Engineer: The target is a lysozyme inhibitor from Pseudomonadota: MRKTLIRAAAIGASALIAVSFAHAEKKPSKKKAAAAAAAPAPASPEQLEAAERVHIGESQCEYKQSVDLAHNATYPGYVDLTYGKRKYLMKPVLSGTGAMRLEDVRGETLYLQIANKSMLMNVKSGQRMVDDCVHAKQREVADALKAAATNN

The starting design is a 70-residue minibinder: RRDRRELMRIIMQQFRQYAEIFAEEMDLFRRADDPRDRRRVMRFLIELMRDMMEMMREFMRIMRRMMRDD

Predicted complex (target, then binder):
């Protein structure tokens, strides 16, 4: 056991070389760690219940666009929104009227699901990013309203 | 005639849903400190108001059709 301390001094010289190597490596990885650090708050019971009522899957939107919603596998009670090449982590909030509000955890977008359609909003500009998104569960209501709008 | 009453209930449900969202965005507008953020939220409020006005027009069309068919 006491002879191990003498060998530890030789290991100490090797540690100086490892420190130099580790210093060169640290700069590249720090940017990746910072990008991955934005874990959302744990979902409340209300958020978990709201997430179960989100219309999961693809919605067909105006101009041949689409929005896809999927439950987040890592963060229960959160929903992944995919729009083209863009992906957002959404916090669902269910209202007393049954409107579903999906709030981007980074505060960039808002997705609204109501009885007949959904829309994606840019929160910073106040403009719609895509409108007239219809999920299969909204299609019956959407078709009924469209038929009424023809006003035959 | 029953189908038209159901459509009016659906439109009123939509209107209530939009009205709730409008109220939430109005609260954000009142709390916003940056004038640029206030203008951006105001633009969104205007878009919601247009949707709510169109829903009311659809409701009135259905109501007039019901009155005509009685």
């Amino acid at each position: 056991m006491r002879k191990t301390l003498i060998r530890a001094a030789a290991i100490g010289a090797s540690a100086l070389i490892a420190v130099s190597f580790a210093h060169a490596e640290k700069k590249p990885s720090k940017k990746k760690a910072a990008a991955a650090a934005a874990a959302p708050a744990p979902a409340s019971p209300e958020q978990l219940e709201a997430a179960e009522r989100v219309h999961i899957g693809e919605s067909q939107c105006e101009y041949k666009q689409s929005v896809d919603l999927a439950h987040n596998a890592t963060y229960p009670g959160y929903v992944d929104l995919t729009y083209g090449k863009r992906k957002y982590l959404m916090k669902p909030v269910l209202s007393g009227t049954g409107a579903m509000r999906l709030e981007d955890v980074r505060g960039e977008t808002l997705y609204l699901q109501i009885a007949n359609k959904s829309m994606l909003m840019n929160v910073k500009s106040g403009q719609r990013m895509v409108d007239d998104c219809v999920h299969a569960k909204q299609r019956e209501v959407a078709d009924a309203l469209k038929a009424a709008a023809t006003n035959n | 005639r029953r189908d038209r009453r159901e459509l009016m209930r659906i439109i009123m449900q939509q209107f209530r849903q939009y009205a709730e969202i409008f109220a939430e965005e109005m609260d954000l507008f009142r709390r916003a400190d940056d004038p640029r953020d206030r203008r951006r939220v105001m633009r969104f409020l205007i878009e919601l108001m247009r949707d709510m006005m169109e829903m009311m027009r659809e409701f009135m069309r259905i109501m007039r059709r019901m009155m005509r068919d009685d």

Where does it sit?

Analyst: Its two helices lie against target strands carrying R101, L110, L112 and I114, the loops around T97 and R128, and a helix bearing L145 and A148. All structures and outcomes here are computed, and none has been measured.

Engineer: Binder L7 rests on target A148, while V41 has no stable contact. What does L7I/V41I do?

Analyst: It scores above the start and is kept. I7 reaches target A144 as well as A148, so its branched shape may suit that helix, though both mutations share the credit.

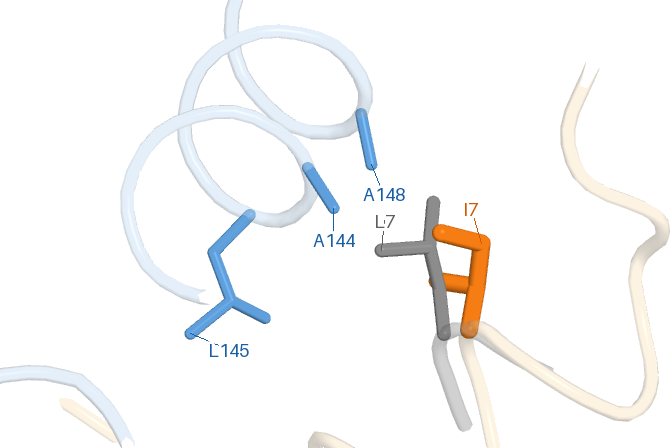
L7I near target A144, L145 and A148, with the old side chain gray, the new one orange and target residues blue. These views use one predicted model apiece and draw its polar contacts as dashes; some don't hold up in repeat predictions, and the text doesn't count them.

Engineer: And Q13Y/D69Y? Q13 touches target A115, and D69 is off the interface.

Analyst: The variant scores far below the best design so far. The model cannot place it reliably, so crowding by Y13 is only a guess.

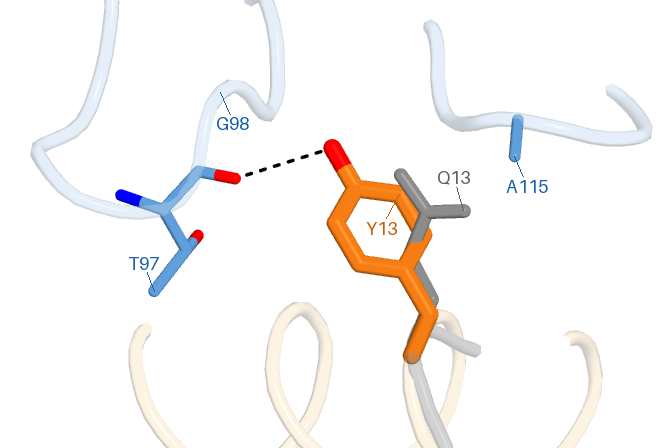
Q13Y beside target T97, G98 and A115.

Engineer: R2 grazes target E140 and A144. F44 covers target L110, M121 and G126, with a backbone hydrogen bond to G126. What about R2F/F44N?

Analyst: It is a far better predicted binder, and both mutations stay. The pose shifts: F2 meets target A144, while N44 hydrogen-bonds to the target's G126 backbone and, through its own backbone, to R128. A small polar residue may fit this loop better, but neither mutation is isolated.

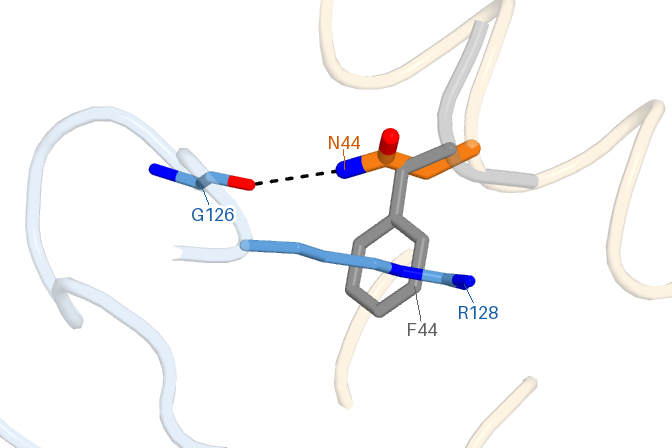
F44N by target G126 and R128, with the old binder overlaid on the new pose.

Engineer: R16M/N44D changes that asparagine, plus an arginine touching target T97 and the G96 backbone. How does it fare?

Analyst: About the same, so it is dropped. M16 still touches target T97. D44 trades the bond to target G126 for a salt bridge with R128, perhaps an even exchange.

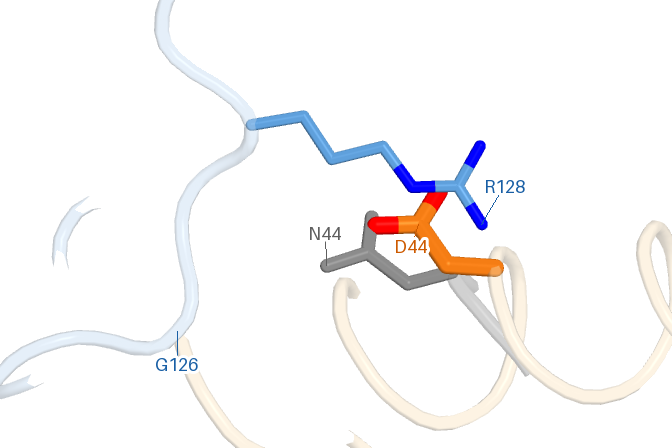
N44D beside target G126 and R128.

Engineer: Consider I7T/Q17R. I7 lies on target A144, L145 and A148. Q17 hydrogen-bonds to the target's T97 and A115 backbones and touches A99 and I114.

Analyst: By the model, this is far less likely to bind, and no reliable pose emerges. Arginine may be too long for glutamine's niche, though T7 could also contribute.

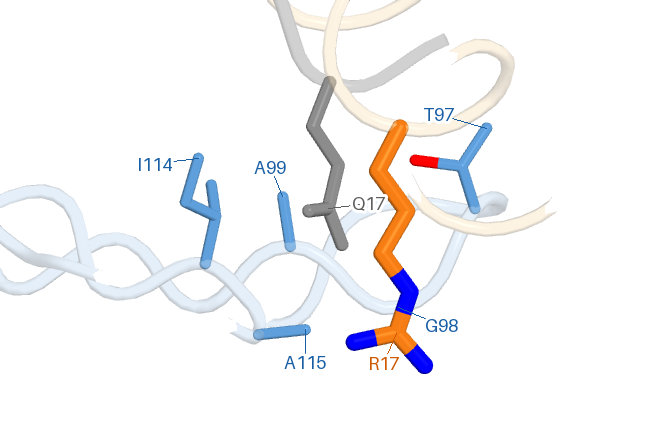
Q17R among target T97, A99, I114 and A115.

Engineer: What of E20L/E25K/D51N/I62K? The acids pair with target R101, R128 and K117 respectively. E20 also hydrogen-bonds to target S95 and T97, and I62 touches target A148 and A149.

Analyst: It makes a far poorer predicted binder. In a shifted pose, L20, K25 and K62 find other contacts, but those salt bridges vanish. Removing acids opposite a basic surface is the likely cost.

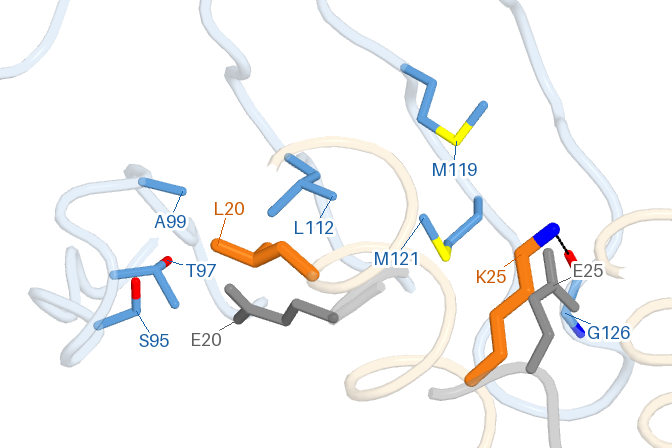
E20L and E25K near target S95, T97, M121 and G126.

Engineer: L28 contacts target M121 and V123, while E47 has no steady partner. And L28Q/E47S?

Analyst: That scores above the best design so far and replaces it. Q28 only brushes target G126, and S47 holds nothing. Binder I21 regains target L112, but the contacts leave the gain largely unexplained.

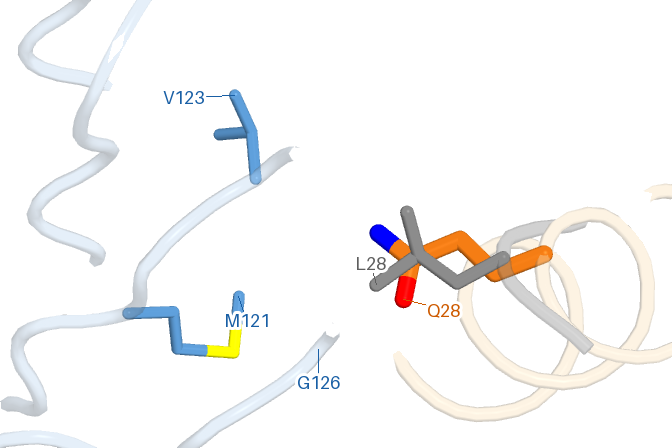
L28Q beside target M121, V123 and G126.

Engineer: How about R16A/D51E, where R16 touches target T97 and D51 pairs with target K117?

Analyst: It comes out level and is set aside. Both contacts survive, suggesting that position 16 needs little side chain. E51 also sits near the like charge of target D131.

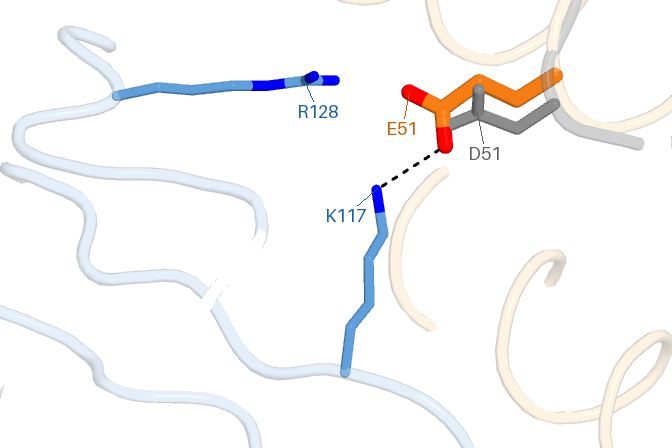
D51E near target K117 and R128.

Engineer: E24 forms a salt bridge with target R101, and L48 skims target R128. What follows from E24I/L48T?

Analyst: The model rates it more likely to bind, and it carries forward. I24 lies against target R101, L110 and L112, while T48 hydrogen-bonds to target R128. Binder E20 takes over the salt bridge, so hydrophobic contact seems to come at little cost.

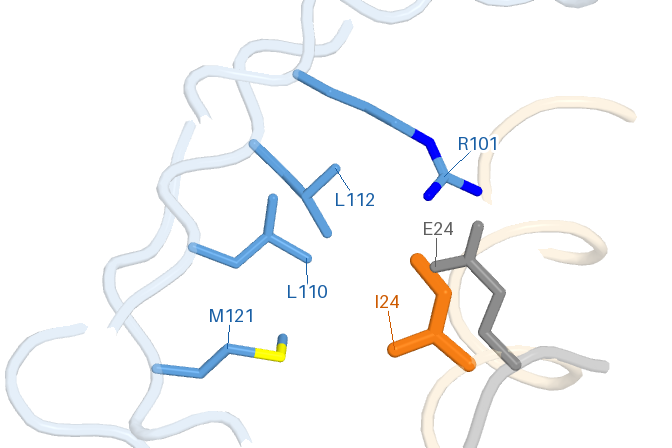
E24I among target R101, L110, L112 and M121.

Engineer: And R1G/Y18L? R1 is free of the target, and Y18 leans on target I114 and K117.

Analyst: There is no real change, so neither is adopted. L18 scarcely reaches target I114, which suggests the ring is dispensable.

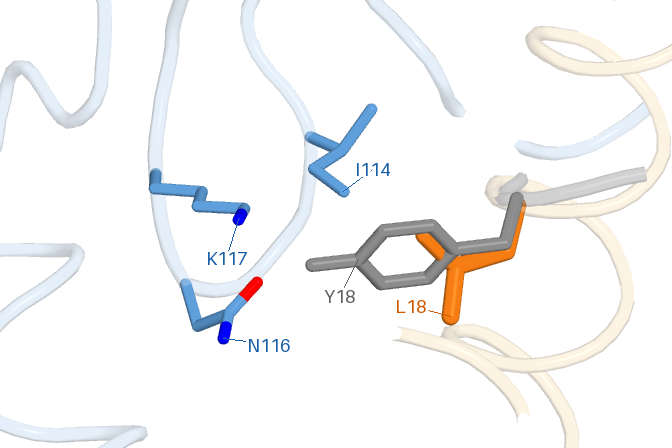
Y18L near target I114, N116 and K117.

Engineer: I10V/Q17D/D37N/D51E alters the backbone-bonding glutamine, along with I10, D37 and D51, which meet target L145, S125 and K117 respectively. The result?

Analyst: Roughly a tie, and it is not kept. D17 retains target I114 and the A115 bond. Binder Q13 picks up the lost bond to target T97, and E51 adds target R128, possibly compensating.

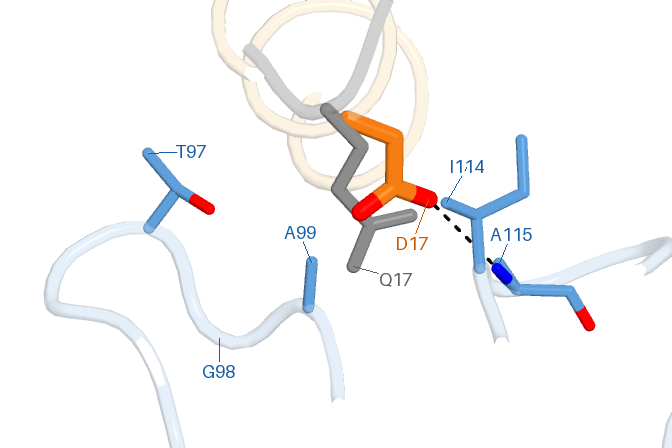
Q17D among target T97, A99, I114 and A115.

Engineer: Y18N/I62L replaces that same tyrosine and the isoleucine on target A148 and A149. Does it matter?

Analyst: Hardly, and the best design so far stands. N18 only grazes target I114 and L62 loses its contacts, so neither original seems essential.

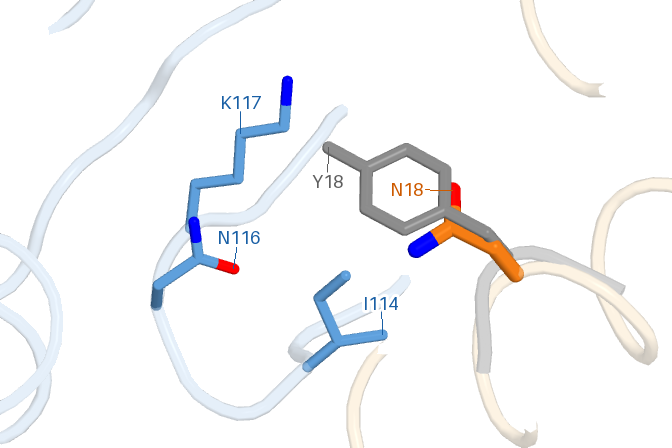
Y18N near target I114, N116 and K117.

Engineer: What about R16Q/D37E, at residues touching target T97 and S125 respectively?

Analyst: It scores about even and is left behind. Both contacts persist, so they probably depend little on the exact side chain.

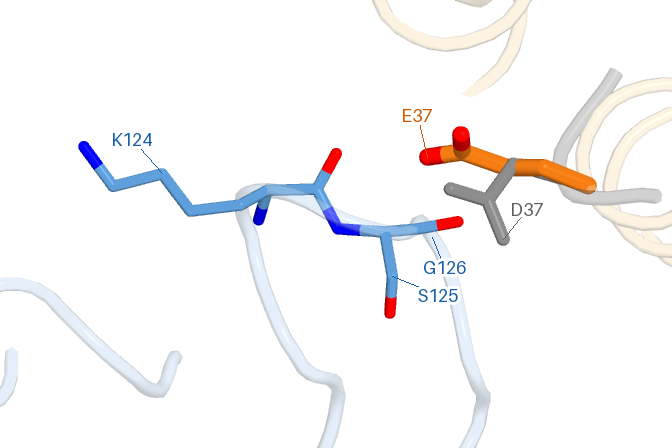
D37E beside target K124, S125 and G126.

Engineer: Q17 links the target's T97 and A115 backbones, and S47 lightly touches target R128. How does Q17F/S47D do?

Analyst: It falls far below the best design so far. F17 rests on target L112 and I114, while D47 remains peripheral. The ring cannot make glutamine's hydrogen bonds, a plausible cause given that the tolerated D17 kept the bond to target A115.

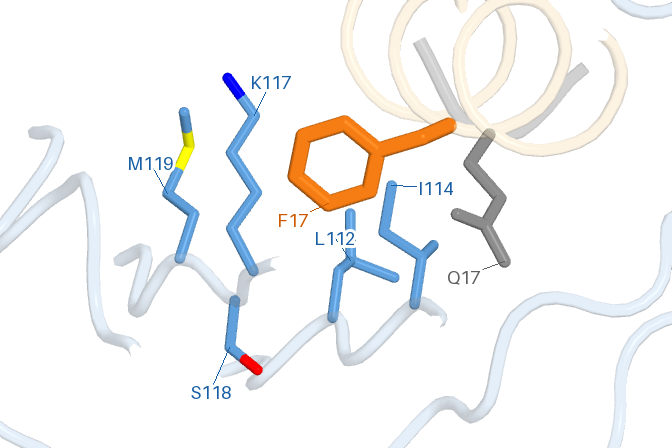
Q17F near target L112, I114 and M119, with the old binder overlaid on the new pose.

Engineer: And I41Y/N44Y? I41 sits on target S125, and N44 bonds to target G126 and R128.

Analyst: This is a much poorer predicted binder. Both tyrosines hydrogen-bond to the loop's backbone, yet binder E20 loses target S95 and I24 loses target L112. Their bulk may disturb the fit elsewhere.

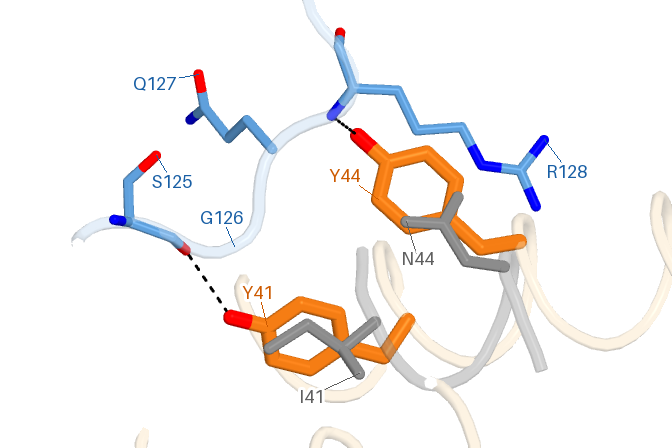
N44Y and I41Y along target S125, G126, Q127 and R128.

Engineer: Take Q14V/R16A/Y18L/E58I. Q14 hydrogen-bonds to target N116. R16 touches target T97, Y18 target I114 and K117, and E58 target L145.

Analyst: It is a better predicted binder and is adopted. V14, A16 and L18 touch target N116, T97 and I114 respectively, and I58 covers target A148 and A149, although binder I7 loses its contacts. R16A and Y18L appeared in neutral variants, so the nonpolar V14 or I58 may be responsible, but neither is isolated.

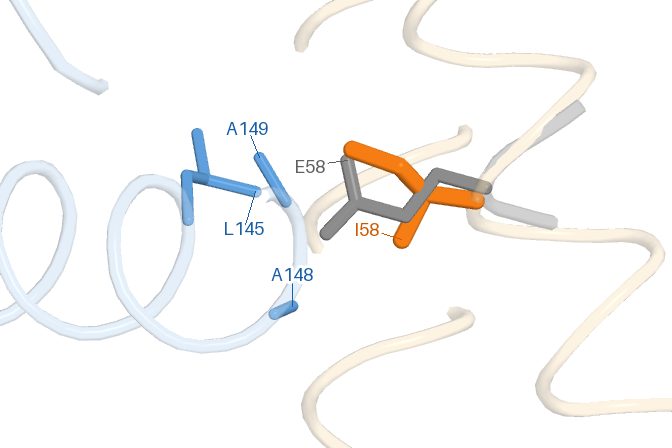
E58I by target L145, A148 and A149, with the old binder overlaid on the new pose.

Engineer: E54 just reaches target A149, and M63 has no lasting contact. What does E54R/M63V give?

Analyst: Much the same prediction, so it is passed over. Neither new residue engages the target, which probably explains why.

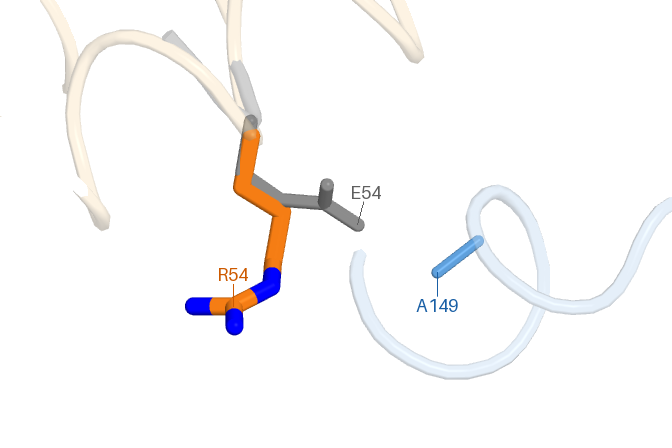
E54R near target A149.

Engineer: And I41K/F59E, with I41 on target S125 and F59 off the interface?

Analyst: It scores level and is not retained. K41 skims target S125 and G126, and E59 makes no stable contact. Position 41 seems tolerant of a flexible side chain.

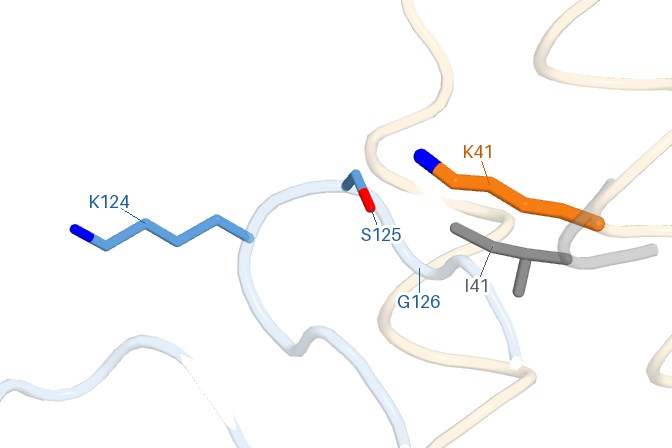
I41K beside target K124, S125 and G126.

Engineer: Which design comes out best overall?

Analyst: The one combining L7I/V41I, R2F/F44N, L28Q/E47S, E24I/L48T and Q14V/R16A/Y18L/E58I. It scores far above the start, with a confidently predicted interface: RFDRREIMRIIMQVFAQLAEIFAIEMDQFRRADDPRDRRRIMRNLISTMRDMMEMMRIFMRIMRRMMRDD

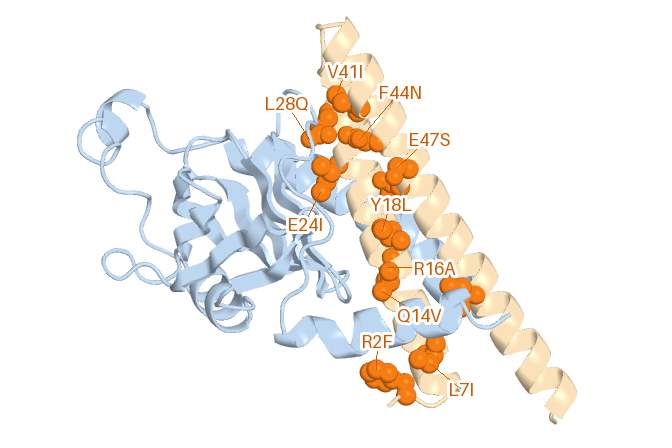
The final complex, with the target pale blue, the binder pale orange and side chains that differ from the start as orange spheres.

Engineer: So what does this target want from a binder?

Analyst: On the first helix, the predictions favor Q17 hydrogen-bonding to the target's T97 and A115 backbones, and aliphatic I21 and I24 over target L110, L112, I114 and M119. They favor acids at binder positions 20, 25 and 51, facing target R101, R128 and K117. Small polar residues at 44 and 48 suit the target's R128 loop, while nonpolar F2, I10, M55 and I58 cover the target's helix.

Binder positions 16, 18 and 37 are forgiving. The predictions disfavor large residues at 17, tyrosines at 41 and 44 together, Q13Y/D69Y, and removing those acids at once. Since the mutations came in groups, each single-position preference remains an inference.